Antibody Fv variants against a winged helix-turn-helix protein

The target is a winged helix-turn-helix domain-containing protein from Gammaproteobacteria: AGQGNPISLTRKEFLLLWLLASRAGEIVPRTAIASEVWGINFDSETNTVDVAIRRLRAKVDDPFEKKLIMTVRGMGYRLQAE

The starting Fv, with heavy (HC) and light (LC) chains each numbered sequentially, is: VH: QVQLVESGGGLVKPGGSLRLSCVSSGFTIGKYSMSWVRQAPGGGLEWVANIFAYVPVIYYVDSVKGRFTSSRDNTKNSLFLQLNSLRAEDTGIYYCTRSSKSSHNWGQGTLVTVSS VL: DVVLTQSPLSLPVILGQPASISCRSSQSLLRPDRPEELNWFQQRPGQSPRRLIYKVSNRDSGVPERFSGSGSGTDFTLEISRVEAEDVGIYYCMQSLEILQTFGQGTKVEIK

Predicted structure:
């Protein structure tokens, strides 16, 4: 079924999605994402976080009408927790 | 009141299959991270599968990848675990769990015995 | 993977006396921007596990005040200030920081 379609994620994509889902409804700063998923300094990895979010969205958001991952400009990313 | 009720366990021979069910009530199943956790006869607990909230994404422990498949059916408010190619080391009590920020709920478990 | 090692694995106790269970993590669970995700579970005989403590030191709803959690980094402790008969069972630490959640081996608490 469409609900059962397998979504293949890399390990980093799993970690990113897990982090967002565990804090659903909260804004997760890009520095927190960099620290939790890669264990690294935010300043040197800004593109890495944004690229990872884009890749994750391509798999879990873009194919669907309801978008779950929200960008909060200047603050970070949030998984919508309705 | 959050409730989780597992069923479908039984005695099977190695190489056999079982389908476990977890019927949920008191919450909307798709809005929470859920897991399958098993307990070996010696008491050890092992996380088996994590079913993500909101998305149809499931992460499995390596020892069961390719053999176990979990699914969520929102219309039945139920979680399923298909156990294939069962081995003696899969013997145990299988629990489903629900995680939220403030609570962690467990069902009563269903016994799976894999023996010749 | 994060390995949690509990000590002791068997803990005979005397009613009314304190009890202490240690959990050591193979990796630091400390993160700069969030609480450590170290949890304690209780499993009474014949029952499913029940969470007692989350995020190191927070008691779940309905958990008696005699249970307390502490620690940081790699070393964590569950304390029971005065053991009661219903506290018999197996206690597990569990980390939920990583996608692959893991449990300690369990500590069996028995009345002497």
């Amino acid at each position: 079924a469409g609900q059962g379609n397998p979504i293949s994620l890399t390990r980093k994509e799993f970690l990113l999605l897990w982090l967002l889902a565990s804090r659903a409804g909260e804004i997760v700063p890009r520095t927190a994402i960099a620290s939790e998923v890669w264990g690294i300094n935010f300043d040197s990895e800004t593109n890495t976080v944004d690229v990872a979010i884009r890749r994750l969205r391509a798999k879990v958001d873009d194919p669907f009408e309801k978008k779950l991952i929200m960008t909060v400009r200047g603050m970070g990313y949030r998984l919508q927790a309705e | 009141q959050v409730q989780l009720v597992e069923s479908g366990g039984g005695l099977v021979k190695p190489g056999g299959s079982l389908r476990l069910s977890c019927v949920s009530s008191g919450f909307t199943i798709g809005k929470y991270s859920m897991s399958w956790v098993r307990q070996a006869p010696g008491g050890g607990l092992e996380w088996v599968a994590n079913i993500f909230a909101y998305v149809p994404v499931i992460y499995y422990v390596d020892s069961v990848k390719g053999r176990f498949t979990s699914s969520r059916d929102n219309t039945k408010n139920s979680l399923f675990l298909q156990l294939n190619s069962l081995r003696a080391e899969d013997t145990g009590i299988y629990y489903c769990t629900r995680s939220s920020k403030s609570s962690h709920n467990w069902g009563q478990g269903t016994l799976v015995t894999v023996s010749s | 993977d994060v390995v949690l090692t509990q000590s002791p694995l068997s803990l005979p106790v005397i009613l009314g006396q304190p009890a202490s269970i240690s959990c050591r993590s193979s990796q630091s669970l400390l993160r700069p921007d969030r609480p450590e995700e170290l949890n304690w579970f209780q499993q009474r005989p014949g029952q499913s596990p029940r969470r007692l403590i989350y995020k190191v030191s927070n008691r779940d709803s309905g958990v008696p005040e005699r249970f307390s959690g502490s620690g940081s980094g790699t070393d964590f402790t569950l304390e029971i200030s005065r053991v009661e008969a219903e506290d018999v069972g197996i206690y597990y630490c569990m980390q939920s920081l990583e996608i692959l959640q893991t449990f300690g081996q369990g500590t069996k608490v028995e009345i002497k």

Every structure and effect described here is computed, and none comes from a binding experiment.

Q: What happens with HC p.Tyr54Arg in CDR-H2 and LC p.Ile99Gln in CDR-L3?

A: Predicted binding is reduced. HC Tyr54 starts against target Ala24, Leu79 and Ala81, and LC Ile99 against target Phe14, Leu15 and Trp18. Polar side chains probably suit these nonpolar surfaces poorly, but the variant cannot be placed reliably. The start remains the working design.

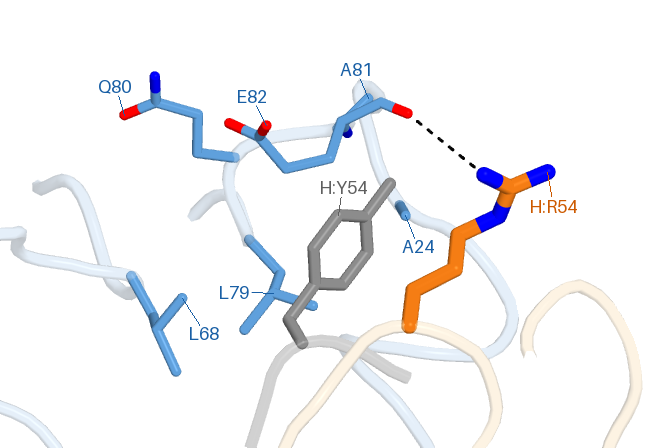
HC p.Tyr54Arg near target Ala24, Leu79 and Ala81, with the old side chain gray, the new one orange and target residues blue. Here and below, any dashes link polar atoms that lie close in one sampled model; the text counts only contacts that most of the models share.

Q: What about HC p.Pro56Thr in CDR-H2 with LC p.Glu98Gly in CDR-L3?

A: The pair is predicted to be harmless, with no real gain, and is not kept. HC Pro56 rests on target Ile7, which threonine only brushes. LC Glu98 grazes target Leu15 and Trp18, while glycine hydrogen-bonds to Trp18 through its backbone. The loss and gain may cancel.

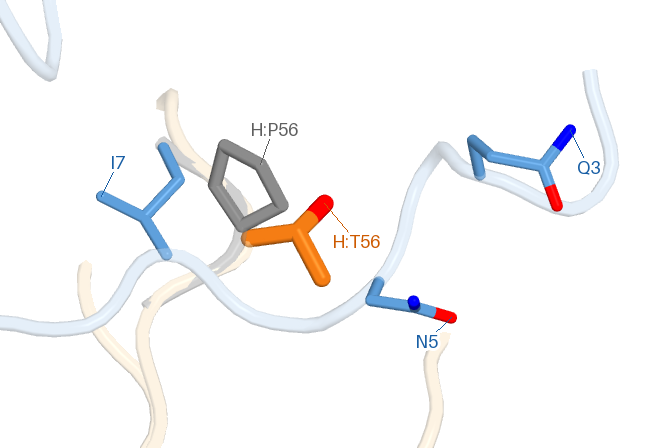
HC p.Pro56Thr beside target Gln3, Asn5 and Ile7.

Q: How does HC p.Val55Leu in CDR-H2 fare with LC p.Arg34Ile in CDR-L1?

A: This variant scores above the start and becomes the working design. HC Val55 meets target Leu17, and the longer leucine also reaches Val60 and Leu68. LC position 34 trades its salt bridge with target Glu36 for packing on Arg23 and Ala32. Fuller hydrophobic packing may outweigh the lost charge pair, though neither replacement is isolated.

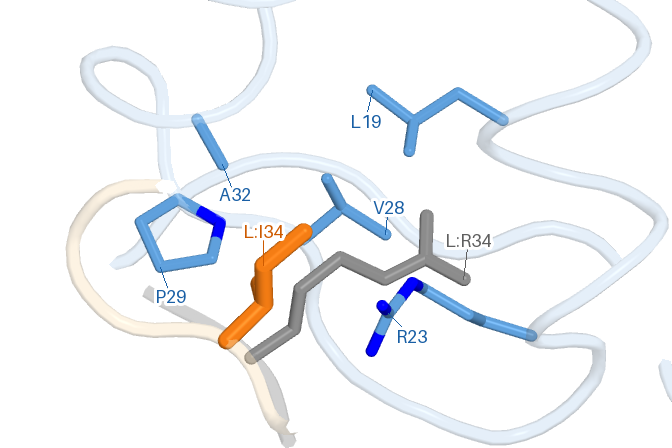
LC p.Arg34Ile near target Arg23 and Ala32, with the old binder laid onto the new pose.

Q: What follows from HC p.Tyr59Trp in CDR-H2 and LC p.Ile34Arg?

A: Predicted binding is greatly improved, and both enter the working design. HC Trp59 lies on target Phe14 as tyrosine did, but offers a broader ring. LC Arg34, the original residue, regains its salt bridge to target Glu36 and packs on Arg23 despite their like charges. Either change could account for the gain.

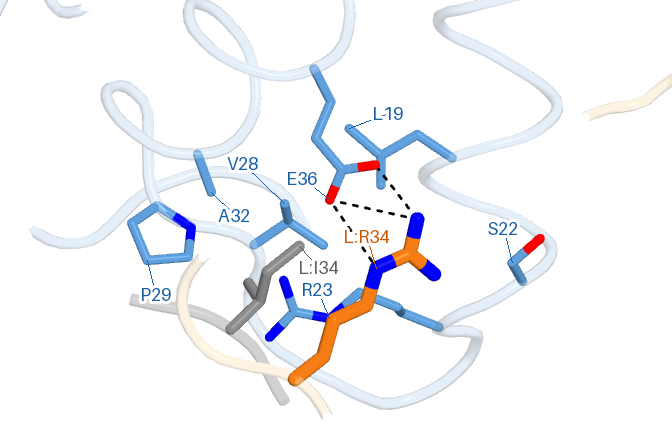
LC p.Ile34Arg among target Arg23, Ala32 and Glu36.

Q: What does LC p.Leu97Ile do in CDR-L3?

A: It is predicted to weaken binding and is dropped. The backbone of LC Leu97 hydrogen-bonds to target Trp18, whereas isoleucine only skims that residue. The side chain may help position the loop, so that even an isomer disturbs a backbone contact.

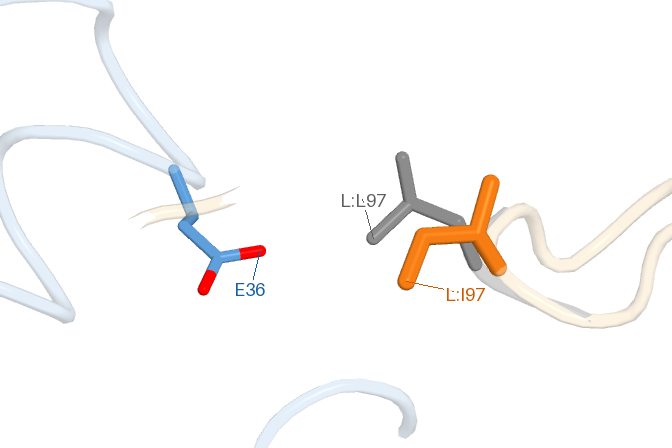
LC p.Leu97Ile with target Glu36.

Q: And HC p.Tyr32Phe in CDR-H1 with LC p.Leu97Lys?

A: The variant scores far below the working design, which stands. HC Tyr32 touches target Glu82 and LC Leu97 bonds to target Trp18, but neither new residue holds a lasting contact. HC Phe52 also leaves target Ala21, and HC Tyr54 leaves target Leu68, suggesting a wider loosening.

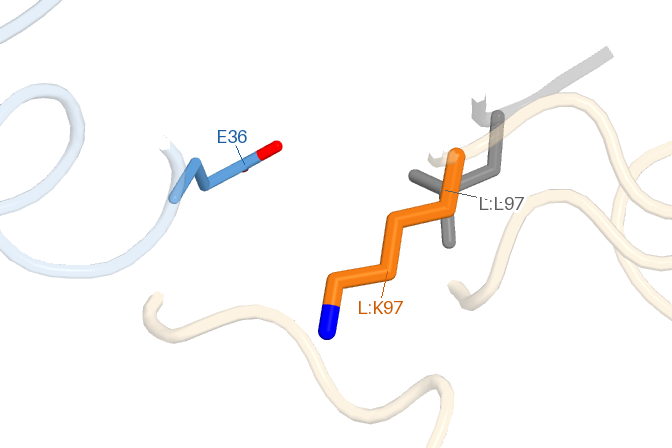
LC p.Leu97Lys with target Glu36.

Q: How do HC p.Leu55Phe and LC p.Arg34Trp compare?

A: Together they are predicted to be very harmful, and neither is kept. HC Phe55 adds target Leu17 and Leu79 to the leucine's current partners, Val60 and Leu68. LC Trp34 lies against target Arg23, Val28 and Ala32 but cannot form the Glu36 salt bridge. The pose shifts and LC Leu97 loses its hydrogen bond, so the extra bulk may cost more than its packing earns.

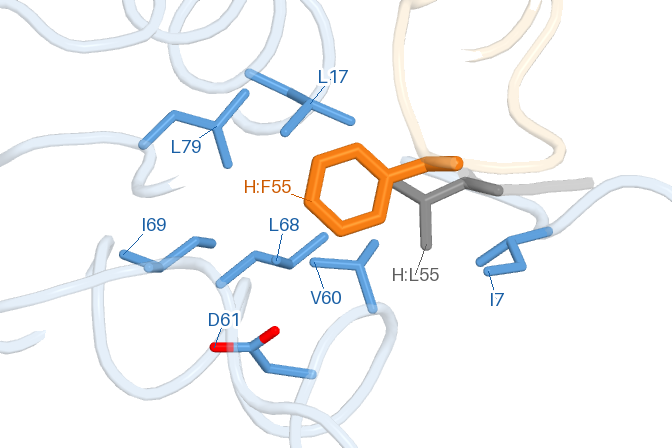
HC p.Leu55Phe among target Leu17, Val60, Leu68 and Leu79.

Q: What is the effect of LC p.Leu97Met?

A: Predicted binding is sharply reduced, so leucine stays. The backbone bond to target Trp18 gives way to a glancing touch, and LC Arg34 moves off target Arg23. Isoleucine, lysine and methionine all lose that bond, which suggests a need for leucine's particular shape.

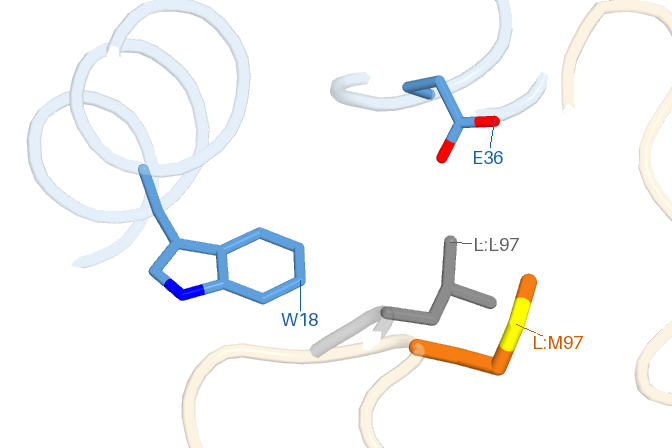
LC p.Leu97Met with target Trp18 and Glu36.

Q: What comes of HC p.Leu55Val with HC p.Pro56Gly?

A: The pair scores below the working design and is set aside. HC Val55 still meets target Val60 and Leu68, and adds Phe64. HC Pro56 packs on target Gln3 and Ile7 and shares a backbone hydrogen bond with Ile7, all of which glycine loses. A floppier CDR-H2 may be responsible, and new CDR-L3 backbone bonds to target Trp18 do not compensate.

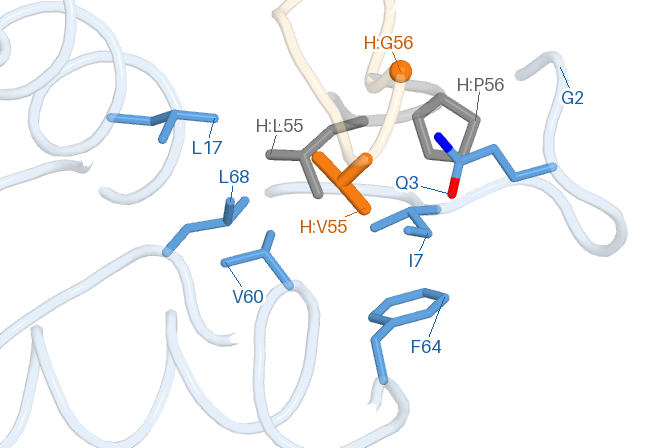
HC p.Leu55Val and HC p.Pro56Gly near target Ile7, Val60, Phe64 and Leu68.

Q: What about HC p.Tyr54Thr and HC p.Ile58Met, both in CDR-H2?

A: They are predicted to weaken binding greatly and are discarded. In the working design, HC Tyr54 rests on target Leu68, and HC Ile58 hardly reaches target Phe14. The variant has no dependable pose, so its contacts cannot show which replacement matters.

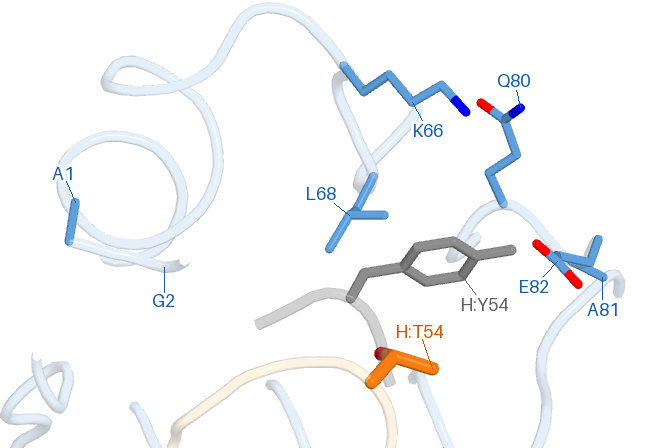
HC p.Tyr54Thr near target Lys66, Leu68 and Glu82.

Q: What does HC p.Ser33Leu do in CDR-H1?

A: It is predicted to be helpful and joins the working design. HC Ser33 has no stable partner, while leucine packs against target Trp18, plausibly covering more of its large ring. LC Ser96 also gains a backbone hydrogen bond to target Trp18, and LC Pro32 settles on target Ala32.

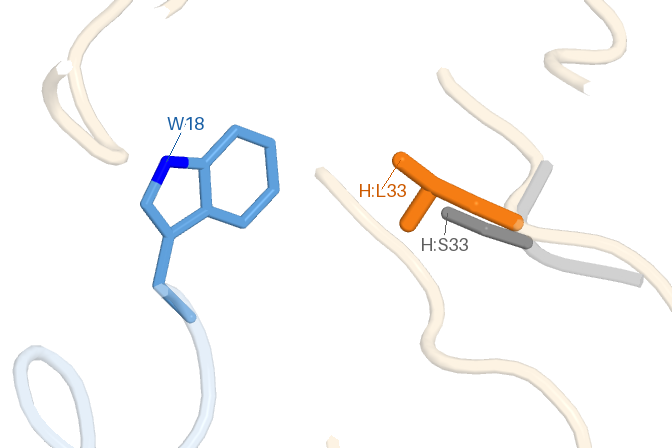
HC p.Ser33Leu beside target Trp18.

Q: How does HC p.Val57Gln in CDR-H2 fare with LC p.Glu98Gln?

A: Predicted binding is much reduced, and the working design stands. HC Val57 sits among target Ile7, Leu9 and Phe14, while LC Glu98 only grazes target Trp18. No reliable pose emerges, but a polar amide in valine's hydrophobic site seems the likelier cause.

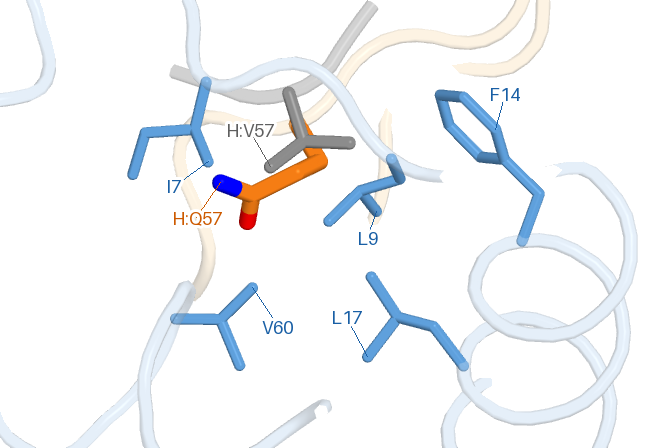
HC p.Val57Gln among target Ile7, Leu9 and Phe14.

Q: What happens with HC p.Phe52Tyr in CDR-H2 and LC p.Ile99Tyr?

A: This variant scores far below the working design and is dropped. HC Phe52 lies on target Phe14, Leu17, Trp18 and Ala21, along a helix face, and LC Ile99 shares Phe14 and Trp18. The variant's placement is uncertain, though a buried hydroxyl or an oversized ring could disrupt this patch.

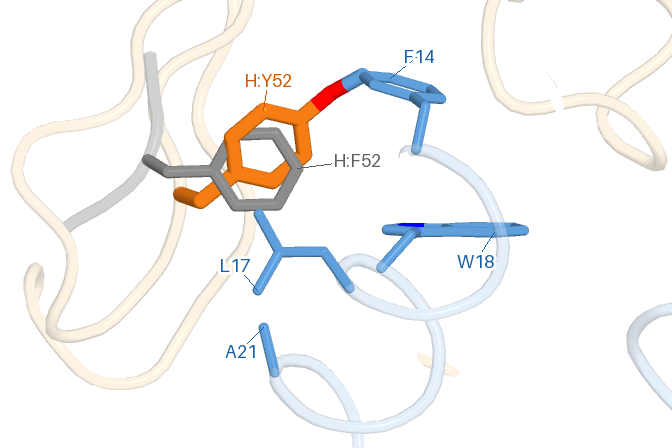
HC p.Phe52Tyr against target Phe14, Leu17, Trp18 and Ala21.

Q: What does HC p.Tyr54Thr do alone?

A: It is predicted to be harmful, so tyrosine stays. Threonine still touches target Leu68, but HC Leu55 loses target Leu17 and HC Pro56 loses target Asn5. The ring may help seat its neighbours. The larger drop alongside HC p.Ile58Met hints that methionine adds a cost of its own.

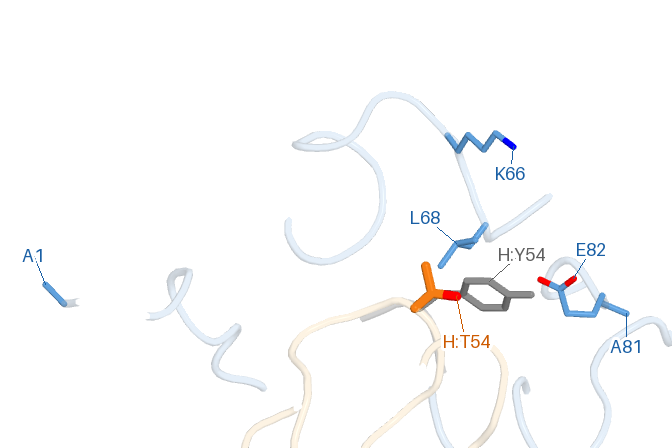
HC p.Tyr54Thr near target Lys66, Leu68 and Ala81.

Q: And HC p.Val57Ile with LC p.Arg31Glu in CDR-L1?

A: The pair is predicted to weaken binding severely and is not kept. LC Arg31 forms a salt bridge with target Glu36, which glutamate would be expected to repel. Isoleucine might also crowd the site of HC Val57 by target Ile7, Leu9 and Phe14. With no trustworthy pose, both explanations remain inferences.

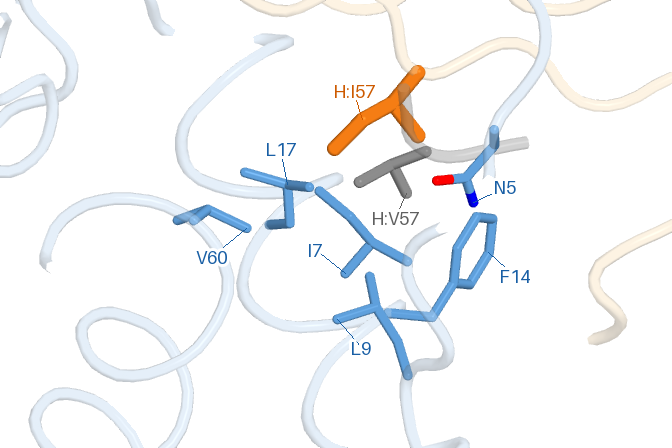
HC p.Val57Ile among target Ile7, Leu9 and Phe14.

Q: What follows from HC p.Tyr54Gly with HC p.Val57Gln?

A: Predicted binding is greatly reduced, and both are dropped. Glycine removes the ring that covers target Leu68, and glutamine brings a polar group to valine's site by target Ile7, Leu9 and Phe14. The model finds no convincing pose, perhaps because CDR-H2 loses so much nonpolar surface.

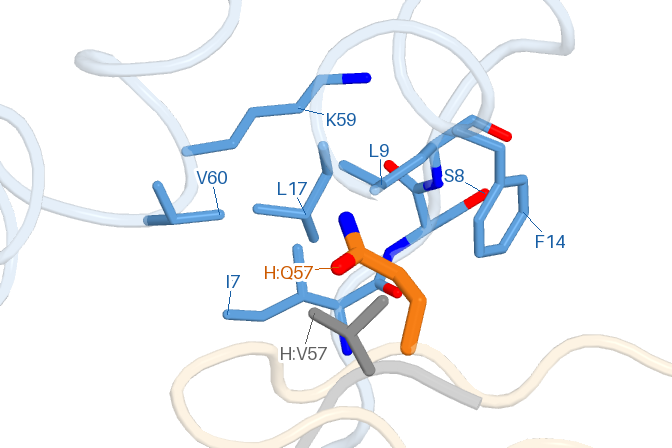
HC p.Val57Gln near target Ile7, Leu9 and Phe14, with the variant laid onto the earlier design's pose.

Q: How do HC p.Phe52Tyr and LC p.Glu98Ile compare?

A: They are predicted to be very harmful, leaving the working design unchanged. Again no pose is reliable. LC Glu98 has only a faint contact with target Trp18 to lose, whereas HC Phe52 spans the target helix from Phe14 to Ala21. Both variants carrying tyrosine there fare badly, which casts suspicion on the hydroxyl without isolating it.

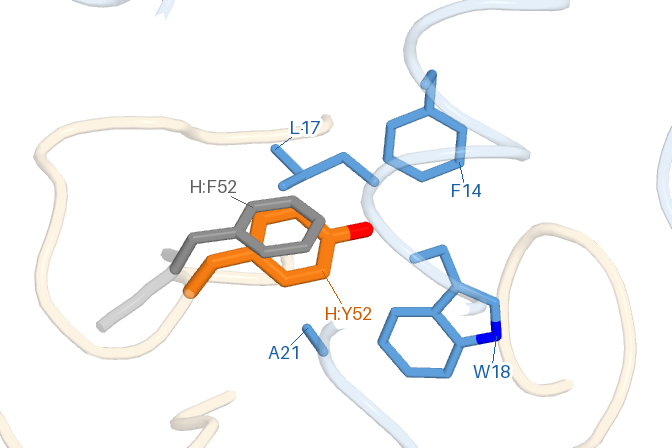
HC p.Phe52Tyr beside target Phe14, Leu17, Trp18 and Ala21.

Q: What comes of HC p.Val57Leu with HC p.Lys101Tyr in CDR-H3?

A: The variant scores far below the working design and is set aside. Leucine keeps valine's partners, target Ile7, Leu9 and Phe14, while tyrosine loses the lysine's slight touch on target Ala24. Nearby, HC Pro56 loses its backbone bond to target Ile7 and HC Leu55 leaves target Leu17, so the longer side chain may push CDR-H2 out of place.

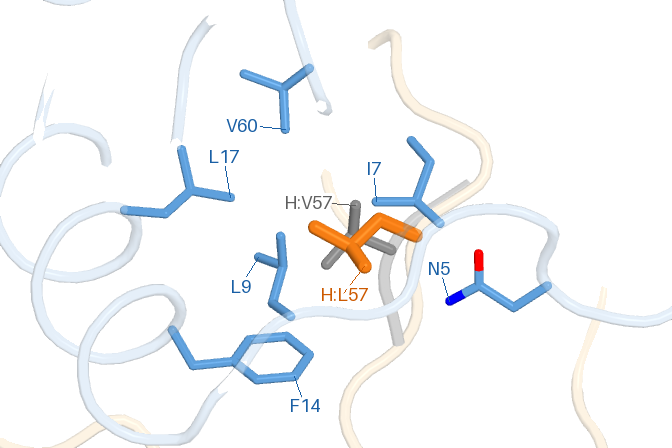
HC p.Val57Leu among target Ile7, Leu9, Phe14 and Leu17.

The best design overall carries HC p.Ser33Leu, HC p.Val55Leu and HC p.Tyr59Trp, with the light chain as it began. It scores far above the start and has a confidently predicted interface: VH: QVQLVESGGGLVKPGGSLRLSCVSSGFTIGKYLMSWVRQAPGGGLEWVANIFAYLPVIWYVDSVKGRFTSSRDNTKNSLFLQLNSLRAEDTGIYYCTRSSKSSHNWGQGTLVTVSS VL: DVVLTQSPLSLPVILGQPASISCRSSQSLLRPDRPEELNWFQQRPGQSPRRLIYKVSNRDSGVPERFSGSGSGTDFTLEISRVEAEDVGIYYCMQSLEILQTFGQGTKVEIK

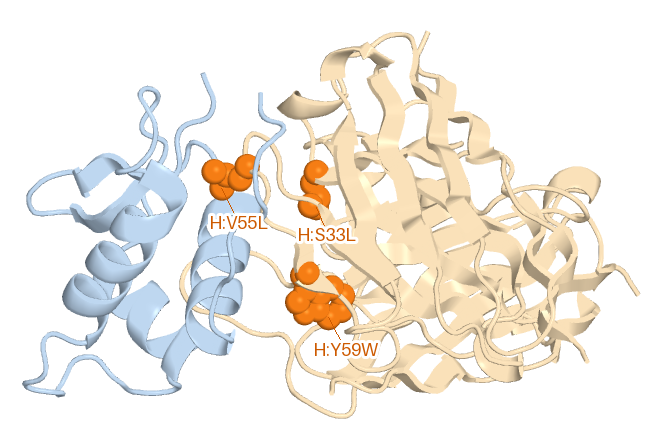
The final complex, with the target pale blue, the binder pale orange and side chains that differ from the start as orange spheres.

The predictions favor close nonpolar cover of the target helix bearing Phe14, Leu17, Trp18 and Ala21. HC Phe52 spans that face, HC Trp59 meets Phe14, HC Leu33 meets Trp18, and LC Ile99 touches both rings. Beside it, they favor tyrosine at HC 54 over target Leu68, leucine at HC 55 toward target Leu17 and Val60, and a compact valine at HC 57 against target Ile7 and Leu9. HC Pro56 and LC Leu97 appear to position the backbone for hydrogen bonds to target Ile7 and Trp18, while arginines at LC 31 and 34 supply positive charge for target Glu36.

They disfavor replacing LC Leu97 or shrinking HC Tyr54. On the less certain evidence of paired replacements, they also disfavor polar groups in the hydrophobic patch, extra bulk at HC 57, phenylalanine at HC 55, glycine at HC 56 and negative charge facing target Glu36.